# Side-chain replacements in a nanobody directed at a bacterial BON domain-containing protein

Target, a bacterial BON domain-containing protein: MVVGGAAGGGYYVGKDQRSVGQISDDTAITARINSHYLRDPDIKSRDIDVDTYQGVVTLHGTVPSTQALGRAIAIAKATKGVKQVVSKLSVAPGQ

Starting nanobody binder (numbered sequentially along the chain): QVQLVESGGGLVQAGGSLRLSCAASGRTSSIKTMGWFRQAPGKERESVAAIILIIAYMHYADSVKGRFTISRDNSKNTVYLQMNSLKPEDTAVYYCAAKDSAFNPYPKWYGYWGQGTQVTVSS

Predicted complex (target, then binder):
């Protein structure tokens, strides 16, 4: 099944292999993770970009410490629907 | 390699309506989220509305819910912002933005931007 097929999304032809239901689920996962980051006092949610693809969460951006790095990853892993977390976060102390 | 062009801004009285358009051109196949930001003088640029194009998942700032509607035209690579019941506090430069991944409310994560269109709402 082709998600976002050629006719339905002139922007999306040929790149995204997910069904509409998978994309909806992934969008919900991203929203949950962002909500958790927003509520966390030691994570600057504006410095992390979250993208989810077929339950695999990729985290981009920076965190202020290795402790914050571990916590950001742990929050994502504990979020409903997440199958795997790929961290591309870097530590930027004093930021 | 992606160009975004806004149109539809202008001067309108409070209670009025405007419809903004954002036409995307160039290498648009990677774009997954498009949205509208606005910036009033002396304020930070803020998210107004966004749409994840393939599933039509829509996000709205609380201040515009029920008044603004984001939509898209798949045949023209165009995203619209219908702004109804306009208030003076909606006065700002409105920017179209695009991103190759999921929605994010912060401007720093958007890789493509239009030049902006002025919306002025008089009392």
């Amino acid at each position: 099944m082709v998600v976002g097929g050629a006719a339905g999304g002139g922007y999306y032809v040929g790149k995204d292999q997910r069904s509409v239901g998978q994309i909806s689920d992934d969008t919900a996962i991203t929203a949950r993770i962002n909500s958790h980051y927003l509520r966390d006092p030691d994570i600057k949610s504006r410095d992390i970009d979250v993208d989810t693809y077929q339950g695999v969460v990729t985290l981009h951006g920076t965190v202020p410490s290795t402790q914050a790095l571990g916590r950001a990853i742990a929050i994502a892993k504990a979020t409903k629907g997440v199958k795997q977390v790929v961290s591309k976060l870097s530590v930027a102390p004093g930021q | 390699q992606v160009q975004l062009v806004e149109s539809g801004g202008g001067l309108v009285q409070a209670g009025g309506s405007l419809r903004l358009s954002c036409a995307a051109s160039g290498r648009t196949s990677s774009i997954k989220t498009m949205g509208w930001f606005r910036q009033a003088p002396g304020k930070e640029r803020e998210s107004v509305a966004a749409i994840i194009l393939i599933i039509a998942y829509m996000h709205y700032a609380d201040s515009v819910k029920g008044r603004f509607t984001i939509s898209r035209d798949n045949s023209k690579n165009t995203v619209y912002l219908q702004m109804n019941s306009l208030k003076p506090e909606d006065t700002a430069v409105y920017y179209c933005a695009a991103k190759d991944s999921a929605f994010n409310p912060y401007p720093k994560w958007y890789g493509y931007w239009g030049q902006g269109t002025q919306v002025t709402v008089s009392s």

All structures and binding outcomes described here were predicted computationally, and none came from an assay.

## 1. Position 31

Binder isoleucine 31, a CDR1 residue without a stable target contact, was changed to valine. Following this replacement, the binder was predicted to bind about as strongly as before. Val31 also made no stable contact, which probably explained the indifference. The starting design remained the template, the best design so far.

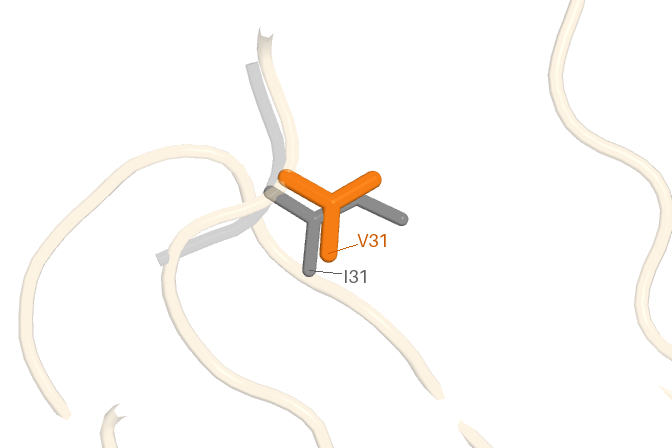
Isoleucine 31 to valine, with the old side chain in gray and the new in orange; target residues, otherwise blue, were too distant to be drawn. In every panel, a dashed line is a polar contact in that particular model; only those that persist from model to model count as bonds in the text.

## 2. Position 29

Binder serine 29, which grazed target Tyr12 and Lys15, was changed to arginine. When this replacement was introduced, predicted binding held steady. Arg29 only brushed target Tyr12, so its length and charge apparently found little use. The template was unchanged.

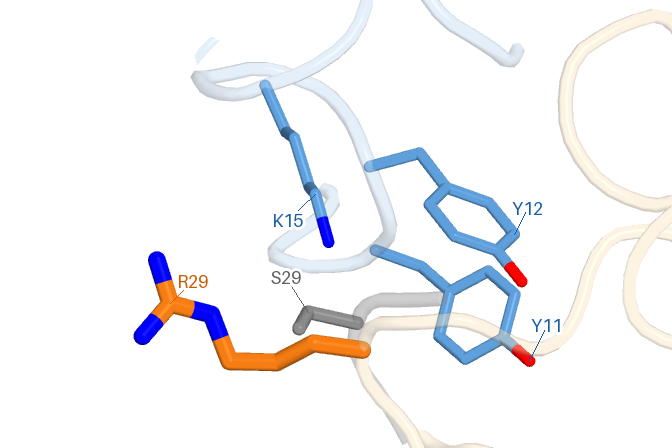
Serine 29 to arginine, with target Tyr11, Tyr12 and Lys15.

## 3. Position 57

In binder CDR2, tyrosine 57, which rested against Thr27 in a target helix, was changed to phenylalanine. The mutant was predicted to be comparable to the template and was not retained. Phe57 kept the contact, suggesting that the ring did the packing and the hydroxyl was dispensable.

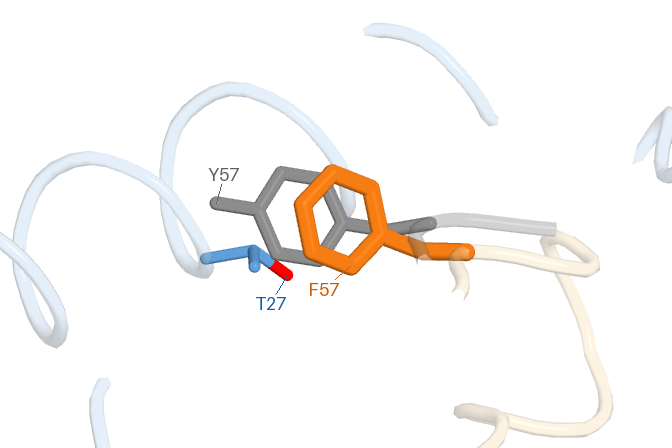
Tyrosine 57 to phenylalanine, with target Thr27.

## 4. Position 102

In binder CDR3, alanine 102, which made a backbone hydrogen bond to target Asp51, was changed to aspartate. The complex was predicted to form more readily, and this mutant became the template.

Asp102 kept the backbone bond, packed against target Thr30 and Asp51, and hydrogen-bonded to target Thr30 and the Thr52 backbone. Elsewhere, binder Lys32 gained a salt bridge to target Asp51, binder Ile55 reached target Ser24, and binder Asn104 bonded to the backbone of target Ile48. A carboxylate accepts hydrogen bonds that a methyl group cannot, and these gains apparently outweighed repulsion from nearby target Asp51.

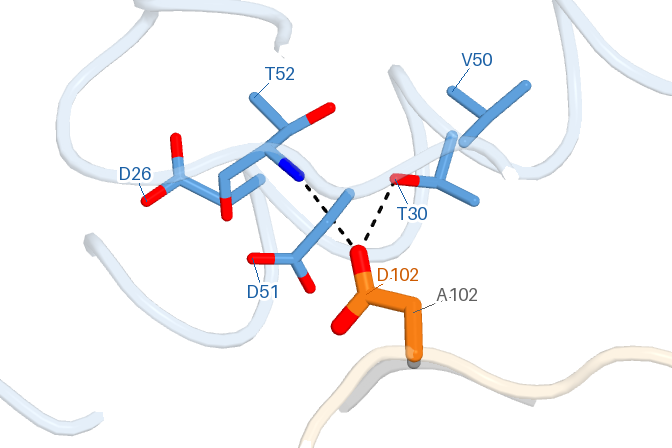
Alanine 102 to aspartate, with target Thr30, Asp51 and Thr52.

## 5. Positions 30 and 102

Binder serine 30 was changed to tryptophan and aspartate 102 to lysine. Ser30 had skimmed target Tyr12, while Asp102 had engaged target Thr30, Asp51 and Thr52. Following these replacements, the binder was predicted to bind far more weakly, and the template was kept. The mutant could not be placed reliably on the target. Lysine probably forfeited the carboxylate's hydrogen bonds, although the bulky tryptophan may also have interfered.

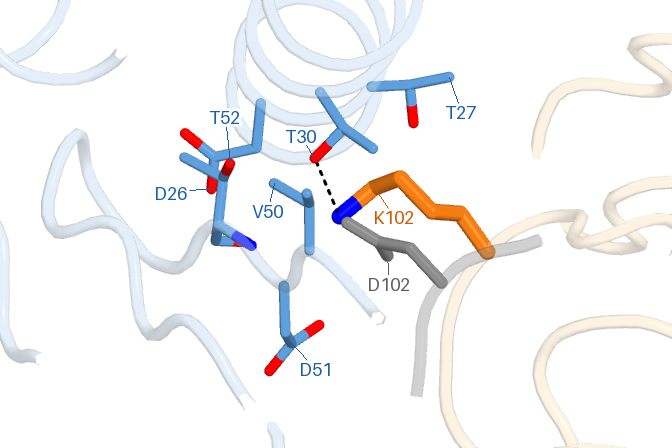
Aspartate 102 to lysine, with target Thr30, Asp51 and Thr52.

## 6. Position 31

Binder isoleucine 31, now in glancing contact with target Tyr12, was again changed to valine. With this replacement in the template, predicted binding stayed about level, and the mutant was set aside. Val31 had no persistent contact, implying that the touch made by the longer isoleucine had contributed little.

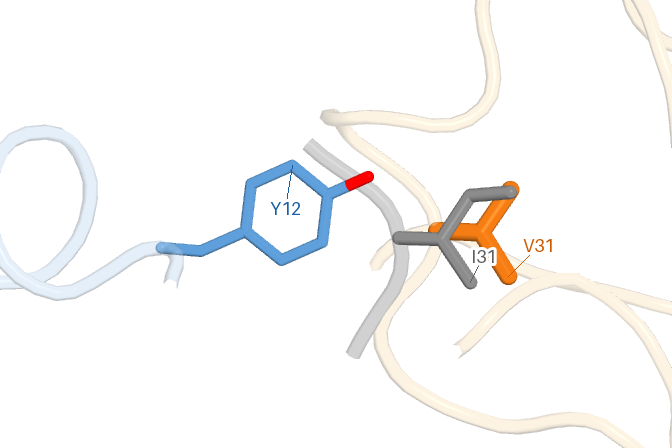
Isoleucine 31 to valine, with target Tyr12.

## 7. Position 109

In binder CDR3, tryptophan 109 was changed to tyrosine. Trp109 had hydrogen-bonded to the backbone of target Arg46 and lain across target Asp47, Ile48, Asp49, His60 and Gly61. The mutant was a far weaker predicted binder than the template and was discarded.

Tyr109 bonded to the target backbone at Arg46, Asp47 and Ile48 and packed against Arg46, Asp47 and Asp49, but no longer reached His60 or Gly61. Binder Lys108 gained a bond to the target Arg46 backbone, whereas binder Asn104 lost its bond to target Ile48 and binder Ile54 left target Tyr12. The added hydrogen bonds apparently could not substitute for the broad indole surface.

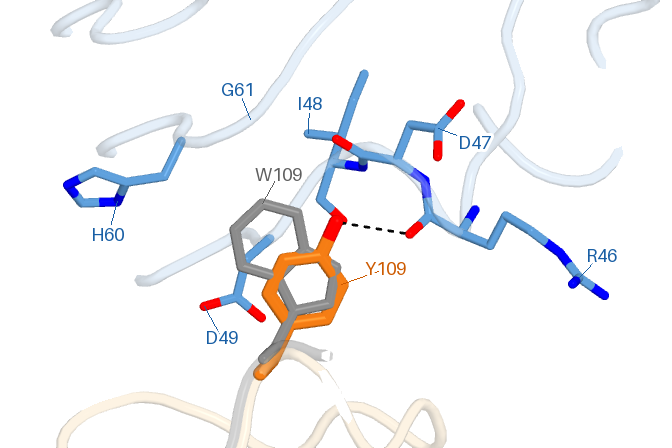
Tryptophan 109 to tyrosine, with target Arg46 through Asp49, His60 and Gly61.

## 8. Positions 30, 104 and 106

Binder serine 30 was changed to methionine, asparagine 104 to valine and tyrosine 106 to leucine. Ser30 had grazed target Tyr12, Asn104 had hydrogen-bonded to target Asp49 and the Ile48 backbone, and Tyr106 had leaned on target Arg46. The complex was predicted to form far less readily, so the template stood. No dependable binding geometry emerged. Loss of the amide or the aromatic ring was a plausible cause, but no replacement was tested alone.

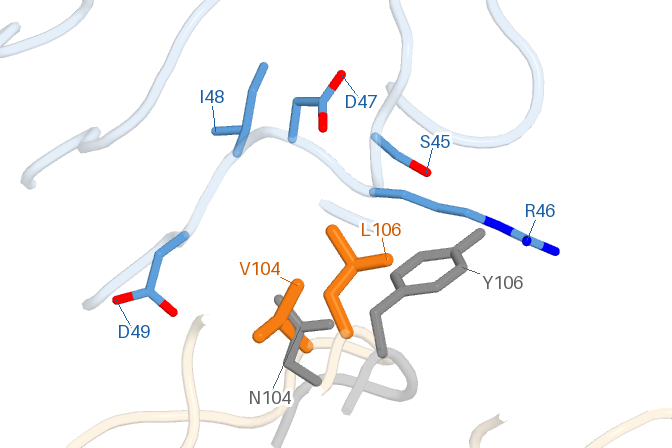
Asparagine 104 to valine and tyrosine 106 to leucine, with target Ser45 through Asp49.

## 9. Positions 28, 101 and 109

Binder threonine 28 was changed to methionine, serine 101 to histidine and tryptophan 109 to tyrosine. Thr28 had lacked a stable contact, Ser101 had hydrogen-bonded to target Asp49 and touched target Asp51, and Trp109 had covered the patch around target Ile48. Following these replacements, predicted binding was far weaker, and none was kept. The mutant's placement was uncertain. Tyr109 had been damaging alone and may have sufficed, leaving the other effects unknown.

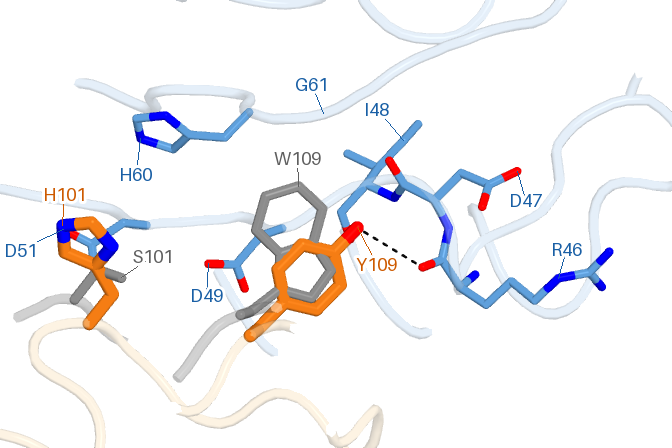
Tryptophan 109 to tyrosine and serine 101 to histidine, with target Arg46 through Asp49, Asp51, His60 and Gly61.

## 10. Positions 54 and 100

Binder isoleucine 54 was changed to leucine and aspartate 100 to asparagine. Ile54 had packed against target Tyr12 and Ile23, while Asp100 had no lasting contact. When the pair was introduced, predicted binding improved, and the mutant became the template.

Leu54 retained target Ile23 and exchanged target Tyr12 for Asp16, while Asn100 remained without a steady partner. Leucine's branching may have fitted better, or removing a negative charge may have helped near an acidic target surface. The effects were not separated.

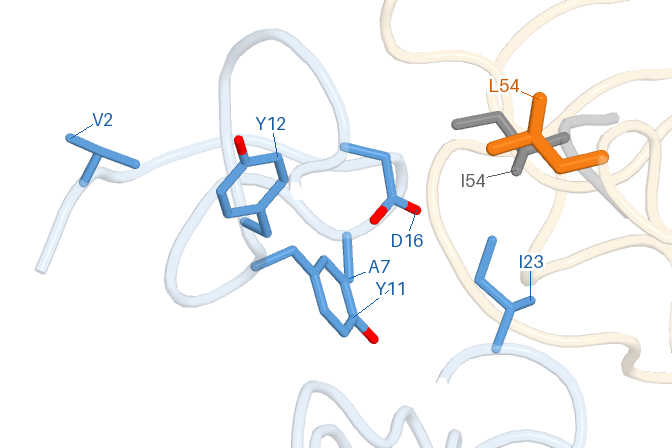
Isoleucine 54 to leucine, with target Tyr12, Asp16 and Ile23.

## 11. Positions 32, 55 and 105

Binder lysine 32 was changed to arginine, isoleucine 55 to valine and proline 105 to isoleucine. Lys32 had formed a salt bridge with target Asp51 while lying near the like-charged target Arg18. Ile55 had rested on target Val20, Ile23 and Ser24, and Pro105 had no stable contact. The mutant was a stronger predicted binder than the template and succeeded it.

Arg32 lost the salt bridge but stayed near target Arg18, Val55 kept target Val20 and Ile23, and Ile105 brushed target Leu38. The binder shifted, so that its Glu44 formed a salt bridge with target Arg46, its Ile52 met target Thr27 and its Tyr106 hydrogen-bonded to target Ser45. Contacts of binder Leu54, Ser101 and Trp109 with target Asp16, Asp49 and His60, respectively, disappeared. The benefit may have come from this reseating and could not be assigned to one replacement.

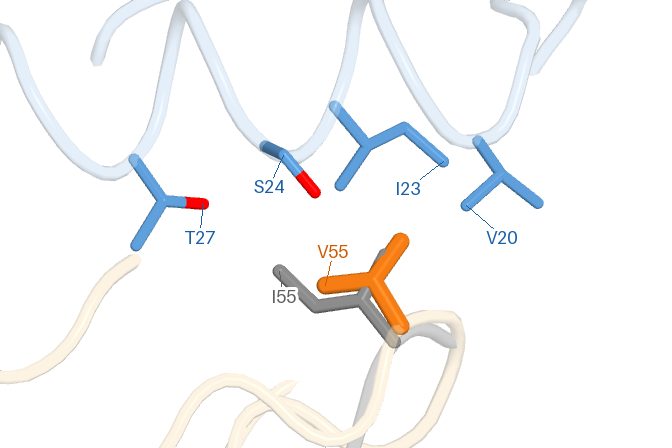
Isoleucine 55 to valine, with target Val20, Ile23, Ser24 and Thr27.

## 12. Positions 55 and 102

Binder valine 55 was changed to methionine and aspartate 102 to leucine. Val55 had contacted target Val20 and Ile23, and Asp102 had bonded to target Thr30, Asp51 and Thr52. The complex was expected to form much less readily, and the template was retained.

In a shifted complex, Met55 added target Ser24. Leu102 kept the backbone bond to target Asp51 but lay against target Asp26 and Thr27, abandoning Thr30 and Thr52. Binder Arg32 gained a salt bridge to target Asp16, and binder Asn104 lost its bond to target Ile48. The missing carboxylate was the likelier cause, although methionine could not be excluded.

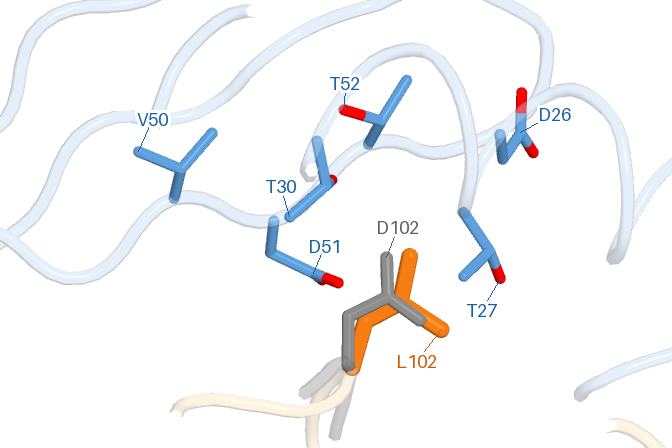
Aspartate 102 to leucine, with target Asp26, Thr27, Thr30, Asp51 and Thr52.

## 13. Positions 57, 104 and 105

Binder tyrosine 57 was changed to leucine, asparagine 104 to valine and isoleucine 105 to tyrosine. Tyr57 had rested on target Thr27, Asn104 had bonded to target Ile48 and Asp49, and Ile105 had grazed target Leu38. When these were introduced, predicted binding declined sharply, and the template stayed in place.

Leu57 only skimmed target Ile23 and Thr27, Val104 scarcely reached target Asp49, and Tyr105 found no steady partner. The binder moved, its Leu54 regaining target Asp16 and its Ile52 leaving target Thr27. Valine's side chain cannot hydrogen-bond, and its presence here and in mutant 8 suggested, without proving, that the amide mattered.

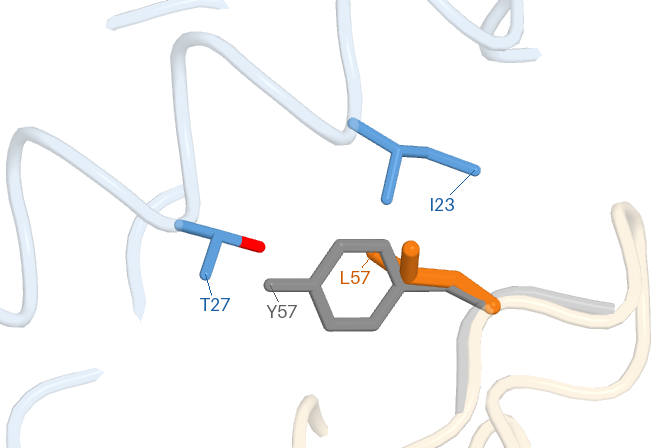
Tyrosine 57 to leucine, with target Ile23 and Thr27 and the previous binder superimposed on the new pose.

## 14. Positions 32 and 101

Binder arginine 32, which lay near the like-charged target Arg18, was changed to tyrosine, and serine 101, which contacted target Tyr11 and Asp51, to glycine. The complex was computed to form more readily, and both replacements entered the template.

The binder shifted, with Tyr32 hydrogen-bonding to target Arg18 and Gly101 only grazing target Asp51. Exchanging charge repulsion for a hydrogen bond offered a likely explanation, although glycine's flexibility may also have helped.

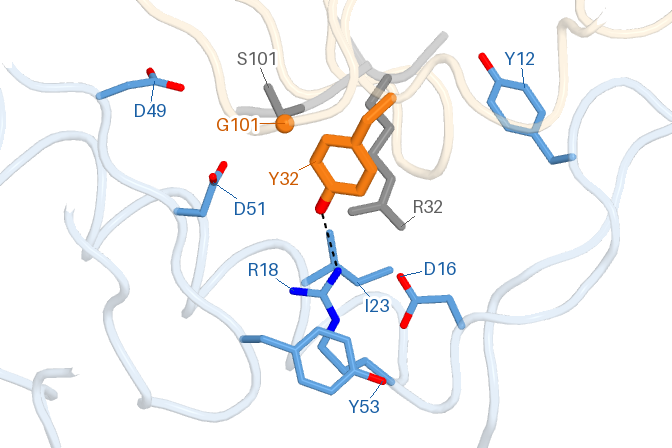
Arginine 32 to tyrosine and serine 101 to glycine, with target Arg18, Asp49 and Asp51.

## 15. Positions 53 and 101

Binder leucine 53, then without a stable contact, was changed to threonine, and glycine 101, which grazed target Asp51, to proline. Following these replacements, the binder was predicted to bind far more weakly, and neither was adopted.

Thr53 made no lasting contact, and Pro101 pressed against target Asp51. The repositioned binder gained a salt bridge from its Lys99 to target Asp51, but its Asp102 lost both packing and the backbone bond there, and its Tyr32 lost the bond to target Arg18. Proline's rigid backbone may have distorted CDR3, although a contribution from Thr53 remained possible.

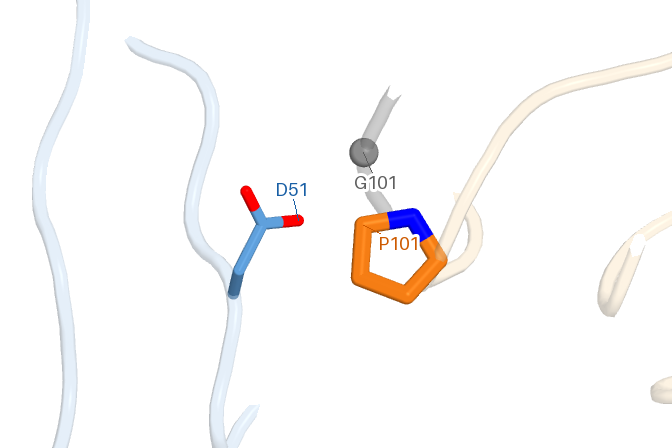
Glycine 101 to proline, with target Asp51.

## 16. Positions 53 and 106

Binder leucine 53 and tyrosine 106 were each changed to serine. Leu53 had no steady partner, whereas Tyr106 had hydrogen-bonded to target Ser45 and packed against target Ser45 and Arg46. The mutant was a much weaker predicted binder than the template and was not kept.

The binder shifted, Ser53 made no stable contact, and Ser106 retained only target Arg46. Serine was probably too short to replace the phenol ring. However, both mutants with a polar residue at position 53 fared poorly, so Leu53 may have mattered indirectly.

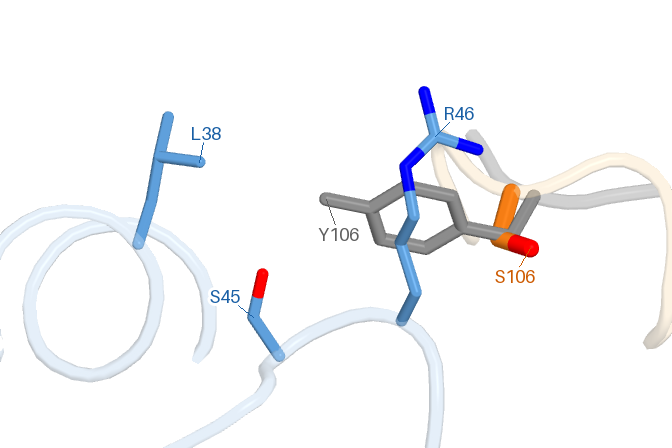
Tyrosine 106 to serine, with target Leu38, Ser45 and Arg46.

## The best design and the target's preferences

Mutant 14 was the best design overall, with a confidently modelled interface and far better predicted binding than the starting nanobody. It differed from the start by Tyr32, Leu54, Val55, Asn100, Gly101, Asp102 and Ile105.

Final binder: QVQLVESGGGLVQAGGSLRLSCAASGRTSSIYTMGWFRQAPGKERESVAAIILLVAYMHYADSVKGRFTISRDNSKNTVYLQMNSLKPEDTAVYYCAAKNGDFNIYPKWYGYWGQGTQVTVSS

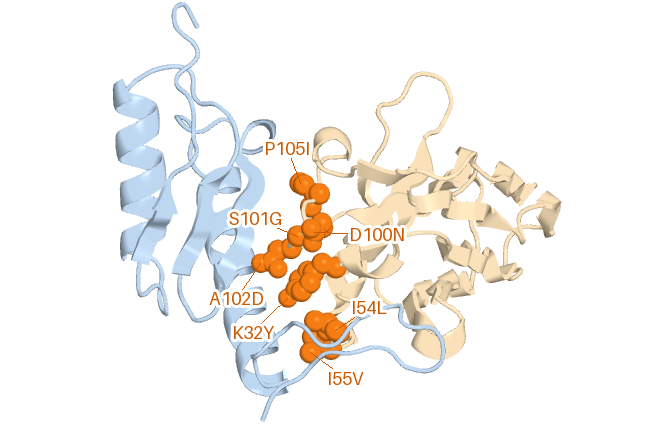
The final complex, with the target in pale blue, the binder in pale orange and side chains that differed from the start as orange spheres.

The predictions favored an interface carried mainly by binder CDR3 along target Ser45 through Thr52. The clearest preferences, each isolated by a single replacement, were aspartate at binder position 102, bonding to target Thr30 and Thr52, and tryptophan at 109, spread over target Asp47 through Asp49. Combined replacements also pointed to a hydrogen-bonding amide at 104 and tyrosine at 106. Binder Lys99 and Lys108, never varied, supplied positive charge opposite target Asp49 and Asp47.

Outside CDR3, the favored binder placed aliphatic side chains at 52, 54 and 55 and an aromatic ring at 57 against the helical target surface of Val20, Ile23 and Thr27, with a neutral hydrogen-bonding residue at 32 beside target Arg18. The replacements tried at binder positions 29 and 31 made little difference. The predictions argued against tyrosine at 109 and, less certainly because the replacements came in combination, against lysine or leucine at 102, valine at 104, leucine or serine at 106, small polar residues at 53 and proline in place of the flexible glycine at 101.